Side-chain requirements of a minibinder for a Planctomycetota nucleoside 2-deoxyribosyltransferase

A lone tryptophan, carried on a helix, was the most distinctive residue of the site examined on the target, a nucleoside 2-deoxyribosyltransferase from Planctomycetota. The rest of the site mixed nonpolar side chains with polar and charged ones. All structures and binding outcomes described here were computed, and none was measured in an experiment.

Target sequence: MNVFLAGIIQGSKIEPSIHAQDWRGPIRQALARHAPRADVYCHYSEHPESITYELPKIREVFAEGNRRAAACDVLVAYVPSASMGTAVEMHEAARHGAVVLSITPLKANWVIRAYSDRIFETVEQFEAFLAAGELDALLRAKKRM

Starting minibinder, 80 residues: SKRPPPSYDEMFDLMEELGLDMDSQEGIALAMAVFMYADGYSVDEIVDMLAENSKDDRPEQRALYRRIAEAVARVGRANQ

Backbone model:
Amino acid sequence: MNVFLAGIIQGSKIEPSIHAQDWRGPIRQALARHAPRADVYCHYSEHPESITYELPKIREVFAEGNRRAAACDVLVAYVPSASMGTAVEMHEAARHGAVVLSITPLKANWVIRAYSDRIFETVEQFEAFLAAGELDALLRAKKRM
Amino acid sequence: SKRPPPSYDEMFDLMEELGLDMDSQEGIALAMAVFMYADGYSVDEIVDMLAENSKDDRPEQRALYRRIAEAVARVGRANQ
Repeated sequence: MNVFLAGIIQGSKIEPSIHAQDWRGPIRQALARHAPRADVYCHYSEHPESITYELPKIREVFAEGNRRAAACDVLVAYVPSASMGTAVEMHEAARHGAVVLSITPLKANWVIRAYSDRIFETVEQFEAFLAAGELDALLRAKKRM
Repeated sequence: SKRPPPSYDEMFDLMEELGLDMDSQEGIALAMAVFMYADGYSVDEIVDMLAENSKDDRPEQRALYRRIAEAVARVGRANQ
């Protein structure tokens, strides 16, 4: 099972704090506990120096992320604020029949509502969903298990 | 009916042409316009949805939404 972990990173080179990336830790831990066979890809972890990229590289990274979103079984989007890149990744995943899960305060946003199979306000709610076996039920409904 | 939208490279070109920040409400507006264009929505329908989604119906903001929707439609038509 391929999981694409999408979300906003606040300039990794400018944010030296360990909290700059802490949203990924709890999400990865929840997946490790309840979906231990999942292969988790985190687009921003593969590009920690993205703030320094010139436009040709930025376009390449954007295209790669969208291809991976189109190929995943599950997209988990952490969306604390608006992001064009995350919106496109959610669209790509949804159009290719992936399970799309959002962790966000933006419950009224049209993109979030249109493309999410589940919307969570907190990582704790996301983990409870995993612990209840609801991810496997969604994967079966989309014929991905 | 569905129609070919701007490519991801063309979305980047539009983002630069329009002076939009990809990590903003306007960046999401561009993505929404592309998705709606692909699904056959008119420019007017796209503008109305962008205004409703942002809850911002000021004349200057609607003018921006129209610039976005028209630019998407222009590129999309050129791809046909």

In the starting model, binder helix 1 lay against target L55, I58, R59, F62, N66, M84, V88 and E92, and the following loop made a backbone hydrogen bond with target M84. Binder helix 2 ran from target A82 and S83 toward H91, W110, V111 and Y115, while helix 3 also met W110. Each variant was made from, and compared with, the working design, meaning the best design up to that point. All edits refer to the binder.

1. D23L replaced a loop aspartate that only grazed target A82 and S83. The predicted effect was neutral, and the edit was not kept. Leucine brushed the same residues and target I8, which suggested that the position was too lightly engaged for the loss of charge to matter.

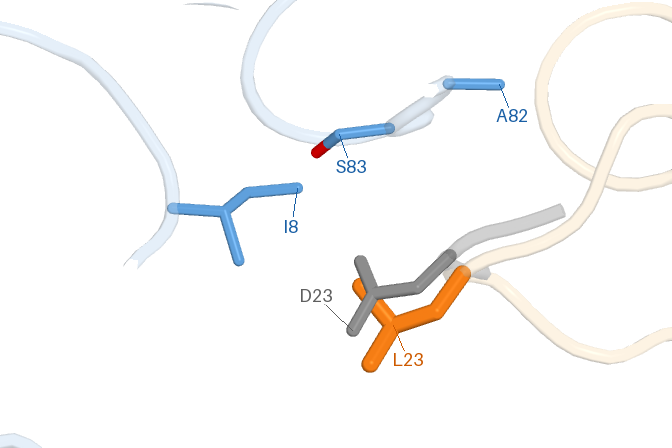
D23L near target I8, A82 and S83, with the old side chain in gray, the new one in orange and target residues in blue. Each close-up shows one of several predicted models, with close polar atoms joined by dashes; the description keeps to bonds found in a majority of the models.

2. Y8S exchanged a helix 1 tyrosine that rested against target F62, N66, V88 and E92 and hydrogen-bonded to E92. The variant came out far behind in the prediction and could not be placed reliably on the target. Serine retained a hydroxyl, but presumably had neither the reach nor the packing surface of the ring.

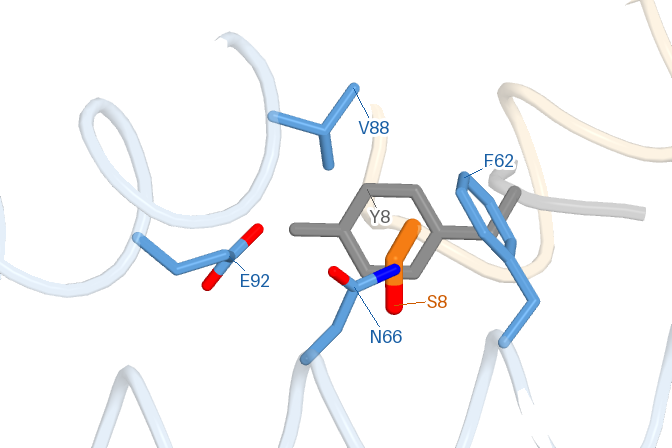
Y8S with target F62, N66, V88 and E92.

3. F12L+M15Y altered two helix 1 residues: F12, which lay against target L55, I58, R59 and F62, and M15, which met target M84. The predicted effect was strongly negative, and no dependable binding geometry emerged. Leucine may have covered too little surface, or tyrosine may have crowded M84, but the two effects could not be separated.

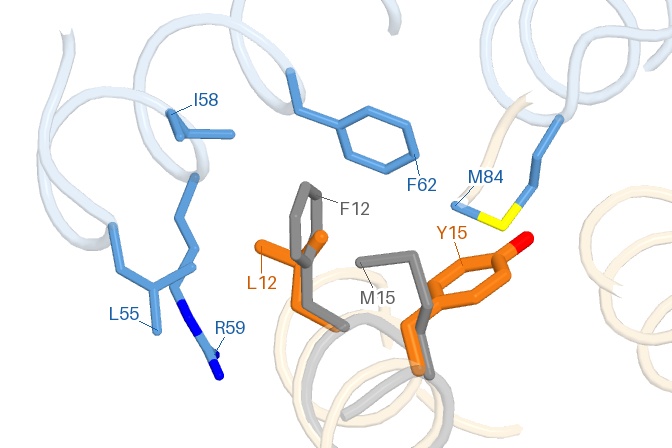
F12L+M15Y laid onto the earlier design's pose, beside target L55, I58, R59, F62 and M84.

4. M15L changed only the methionine that met target M84. This variant came out ahead in the prediction and became the working design. Leucine touched the same residue, so the contacts alone did not explain the gain. As a good helix former with fewer rotatable bonds, it may have supplied similar nonpolar packing at a lower cost in lost flexibility.

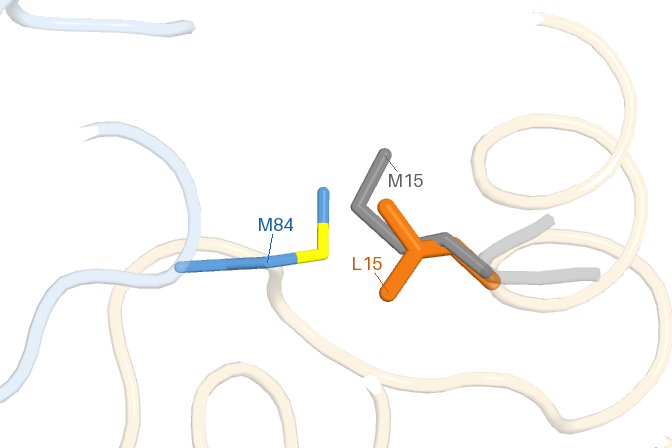
M15L beside target M84.

5. F12M put a flexible thioether chain in place of the ring that covered target L55, I58, R59 and F62. A large negative effect was predicted, and F12 was retained. The model gave no trustworthy placement, suggesting that in this design the interface depended on the broad surface of the phenylalanine.

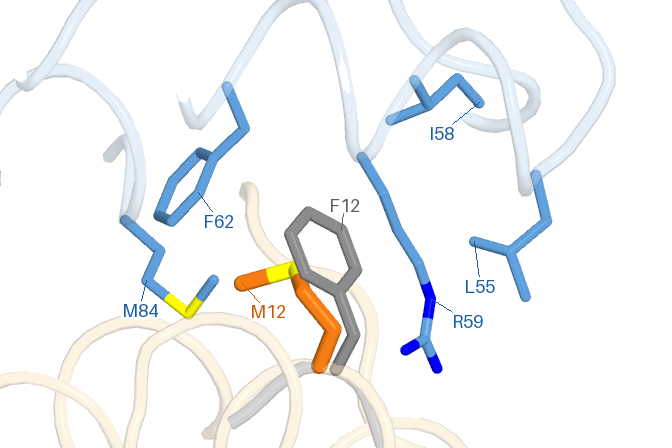
F12M superimposed on the earlier design's pose, with target L55, I58, R59, F62 and M84.

6. Y8I substituted a branched aliphatic residue for the tyrosine that contacted target F62, N66, V88 and E92. It came out behind in the prediction and was dropped. Isoleucine still reached N66 and V88 but lost F62 and E92, including the hydrogen bond. Nonpolar bulk apparently did part of the tyrosine's work, more than serine had managed.

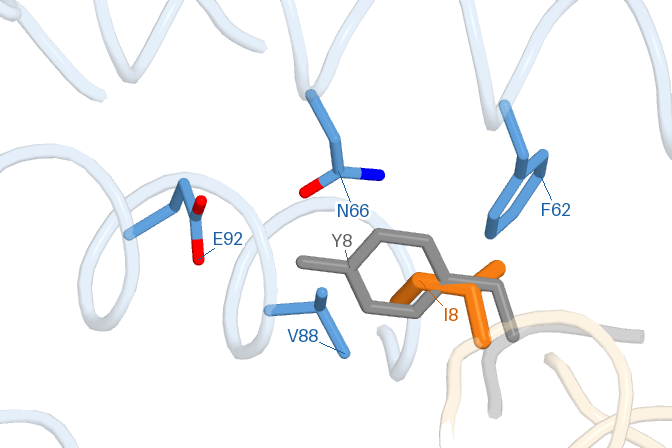
Y8I among target F62, N66, V88 and E92.

7. L20Y enlarged a loop leucine that had no consistent contact with the target. The predicted effect was strongly negative, and the binder's position became uncertain. No lost contact of the leucine accounted for this. Tyrosine may instead have disturbed the binder's own packing or the loop that carried its M22 to target M84.

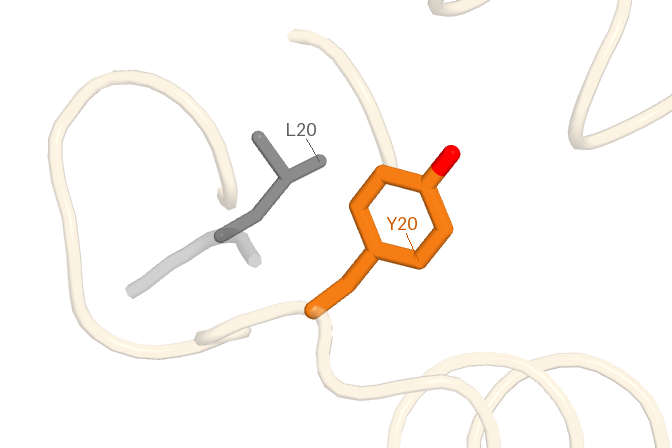
L20Y laid onto the earlier design's pose, with no target residue close enough to be drawn.

8. A31W+M32Y introduced two aromatic residues into helix 2, where A31 lightly touched target M84, A87 and V88, and M32 lay against target W110 and V111. The pair came out far behind in the prediction, without a credible bound arrangement. Crowding was a plausible cause, although either edit could have been responsible.

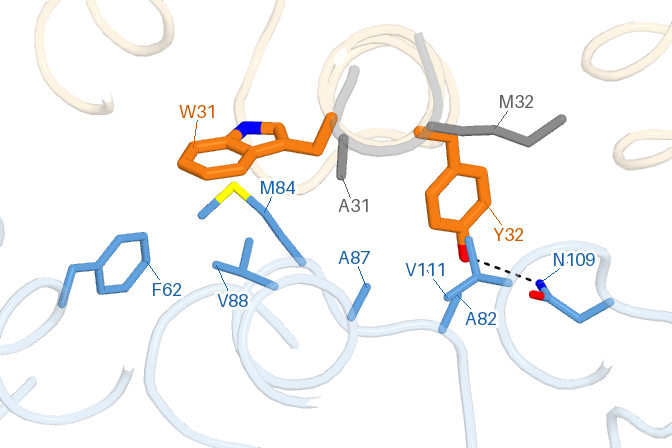
A31W+M32Y with target F62, A82, M84, A87, V88, N109 and V111.

9. F35M replaced the helix 2 ring seated against target A87, V88, H91 and Y115. The predicted effect was negative, so F35 stayed. Methionine held only A87 and H91. Elsewhere, binder M11 gained contact with target F62, and binder I28 and A31 with target M84, but the backbone hydrogen bonds from binder D9 to target R59 and from binder M22 to target M84 disappeared. The ring seemed to help set how the whole binder sat.

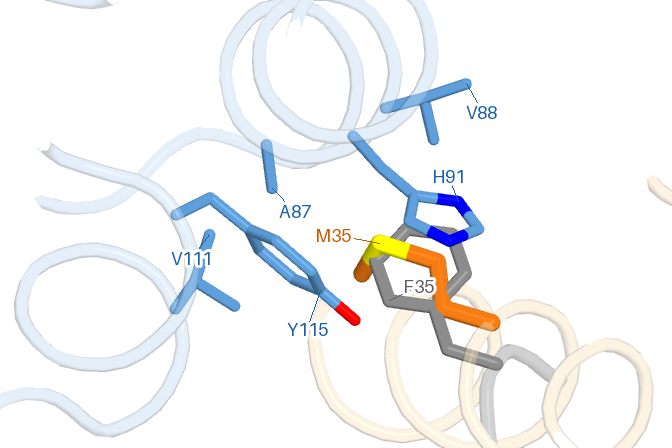
F35M against target A87, V88, H91, V111 and Y115.

10. Y8G removed the side chain that engaged target F62, N66, V88 and E92. In the prediction it came out far behind, with no reliable docking. Glycine offered no side-chain packing and probably loosened the helix. Across the edits at this position, the penalty was larger for the two smallest residues than for isoleucine.

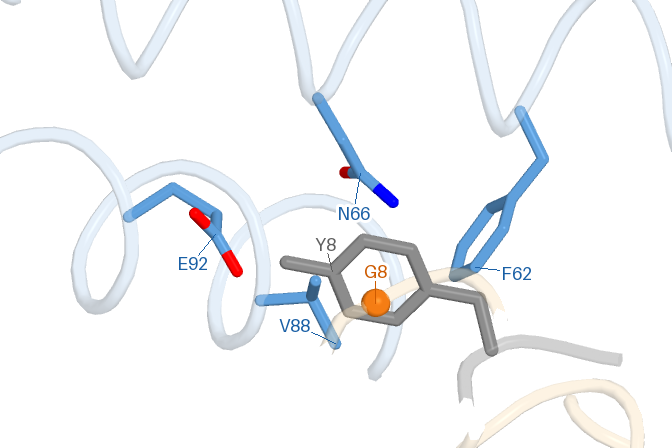
Y8G facing target F62, N66, V88 and E92.

11. F35Q placed a polar amide where phenylalanine had met target A87, V88, H91 and Y115. The predicted effect was large and negative, and the complex was poorly defined. Glutamine resembles methionine in length, so its heavier penalty probably reflected the cost of burying a polar group on top of losing the ring.

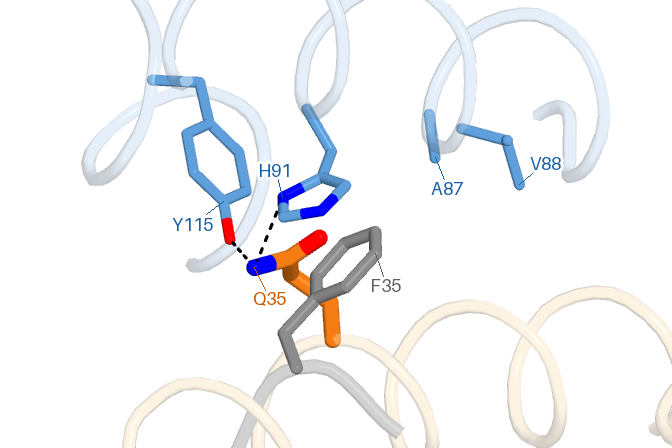
F35Q with target A87, V88, H91 and Y115.

12. M36L changed a helix 2 methionine that only skimmed target W110. The variant came out far ahead in the prediction, and the working design now carried M15L+M36L. Leucine settled against W110, and binder I28 gained contact with target A87. The branched side chain probably fitted the indole better and may have seated helix 2 more closely.

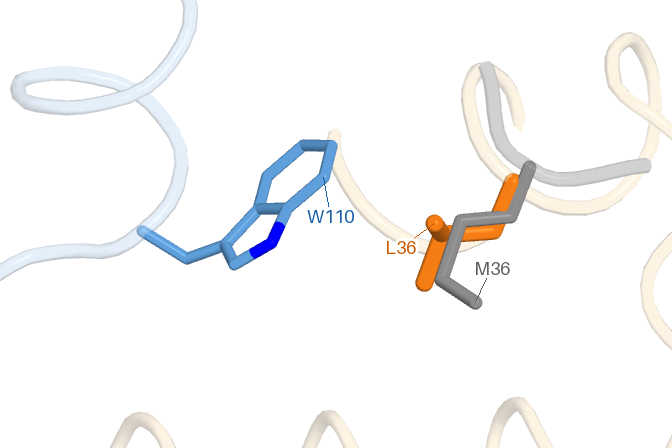
M36L beside target W110.

13. A31W, now on its own, enlarged the alanine that lay just within reach of target M84, A87 and V88. Its predicted effect was strongly negative, and no convincing complex was obtained. The light contact of alanine probably marked a tight space with no room for an indole. This edit could therefore have sufficed to set back variant 8, while the effect of M32Y remained unknown.

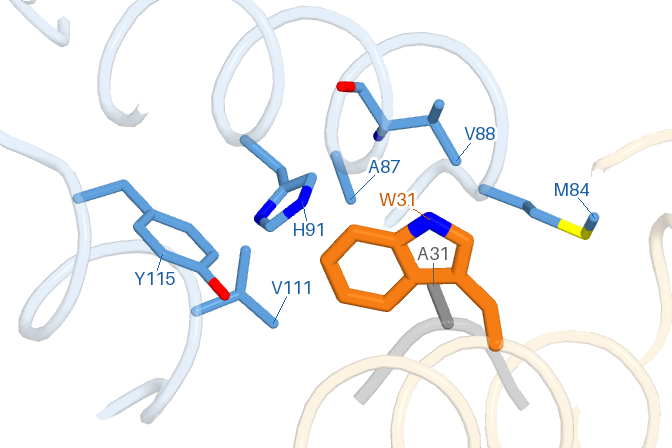
A31W among target M84, A87, V88, H91, V111 and Y115.

14. F12M+A38E combined replacement of the ring on target L55, I58, R59 and F62 with an edit to a helix 2 alanine that made no lasting target contact. The predicted effect was positive, and both edits entered the working design. M12 kept only R59 and F62, E38 formed a salt bridge with target R95, and binder S24 gained a backbone hydrogen bond with target A82. The new charge pair may have outweighed the reduced packing. However, A38E was never tested alone, and M36L had been added since variant 5, so the tolerance of M12 could not be assigned to one edit.

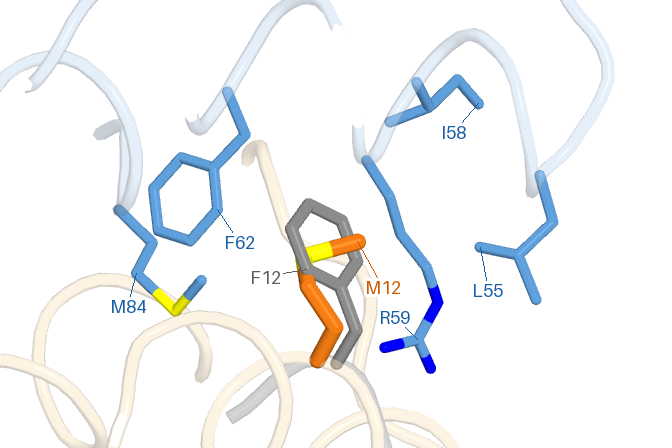
The F12M edit with target L55, I58, R59, F62 and M84.

15. D9A removed a helix 1 carboxylate from a residue that made both a salt bridge and a backbone hydrogen bond with target R59. The variant came out about level in the prediction and was not adopted. The backbone bond survived and binder E16 formed a salt bridge with R59, while binder M49 lost contact with target W110. Neighboring acidic residues could apparently stand in for one another.

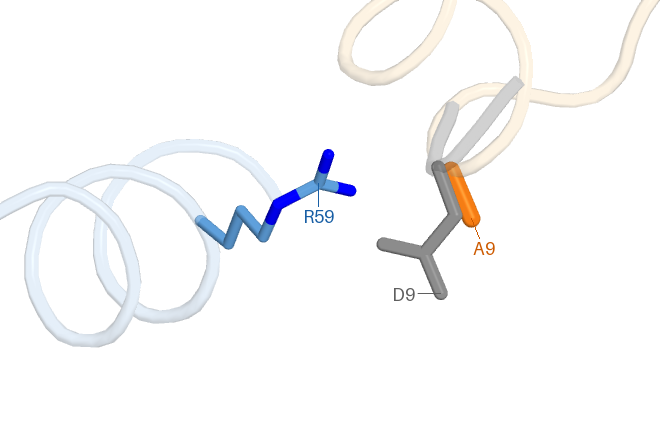
D9A beside target R59.

16. L15P+A31L changed the leucine resting on target M84 and the alanine bordering target M84, A87 and V88. A strongly negative effect was predicted, with no secure placement of the binder. Proline lacks the backbone hydrogen that a helix needs, and leucine may have overfilled position 31, as tryptophan seemed to. Neither explanation was isolated.

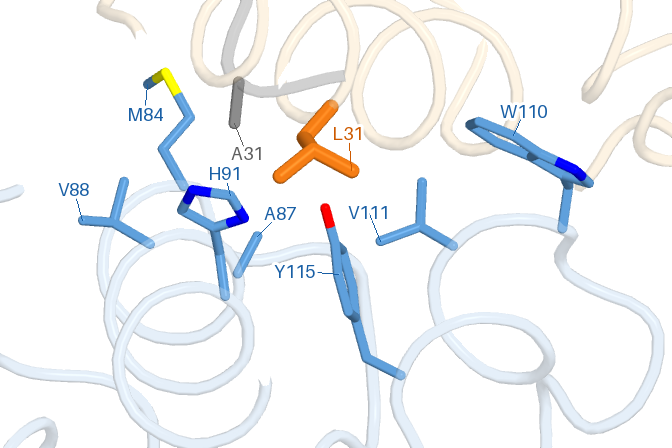
The A31L edit with target M84, A87, V88, H91, W110, V111 and Y115.

17. F35M was repeated in the current working design, where the ring contacted target V111 as well as A87, V88, H91 and Y115. It came out far behind in the prediction and was not kept. Unlike variant 9, it yielded no well-defined complex. The intervening edits had evidently not made the ring dispensable, although the contacts did not show why the penalty grew.

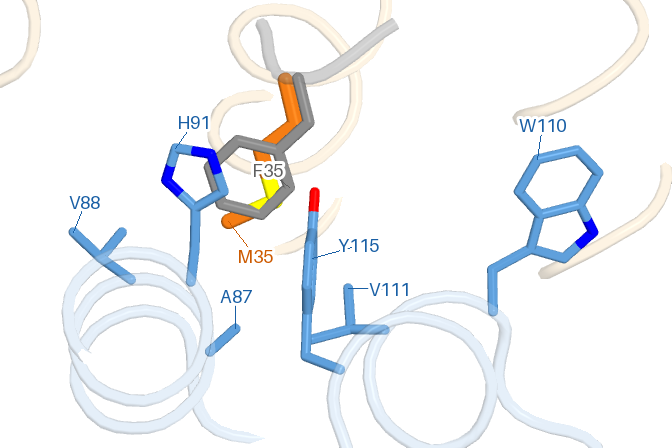
F35M amid target A87, V88, H91, W110, V111 and Y115.

The best design overall was variant 14, which carried F12M+M15L+M36L+A38E. It came out far ahead of the starting design in the prediction, and its interface was modelled with confidence.

Final sequence: SKRPPPSYDEMMDLLEELGLDMDSQEGIALAMAVFLYEDGYSVDEIVDMLAENSKDDRPEQRALYRRIAEAVARVGRANQ

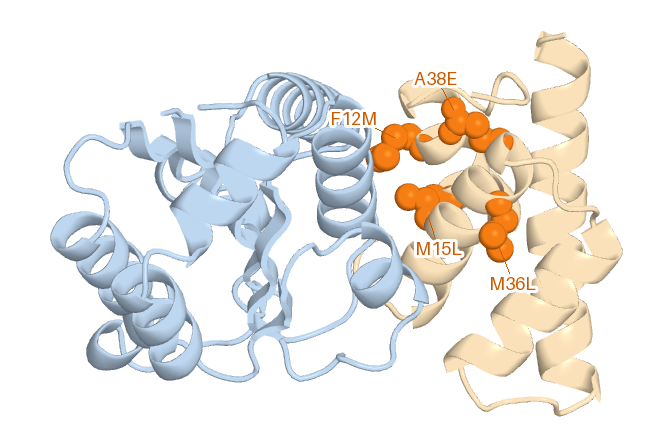
The whole final complex, with the target in pale blue, the binder in pale orange and the side chains that differ from the start as orange spheres.

Against this target, the predictions favored two aromatic anchors on the binder: Y8, packed against target F62, N66 and V88 and hydrogen-bonded to E92, and F35, set among target A87, V88, H91, V111 and Y115. They preferred leucine to methionine at binder position 15, against target M84, and especially at position 36, against target W110. Binder M32, M49 and N53 completed the modelled contacts around that tryptophan, although none was edited alone.

Acidic binder residues suited the two target arginines, with E38 facing R95 and several helix 1 carboxylates available to R59, of which D9 was dispensable. Binder position 12 was best served by a sizeable nonpolar residue over target R59 and F62, with methionine accepted only in a design that also held L36 and E38. The predictions argued against smaller residues at binder position 8, loss of the ring at 35, bulk at 31 and tyrosine at 20, while proline within helix 1 remained suspect on general chemical grounds.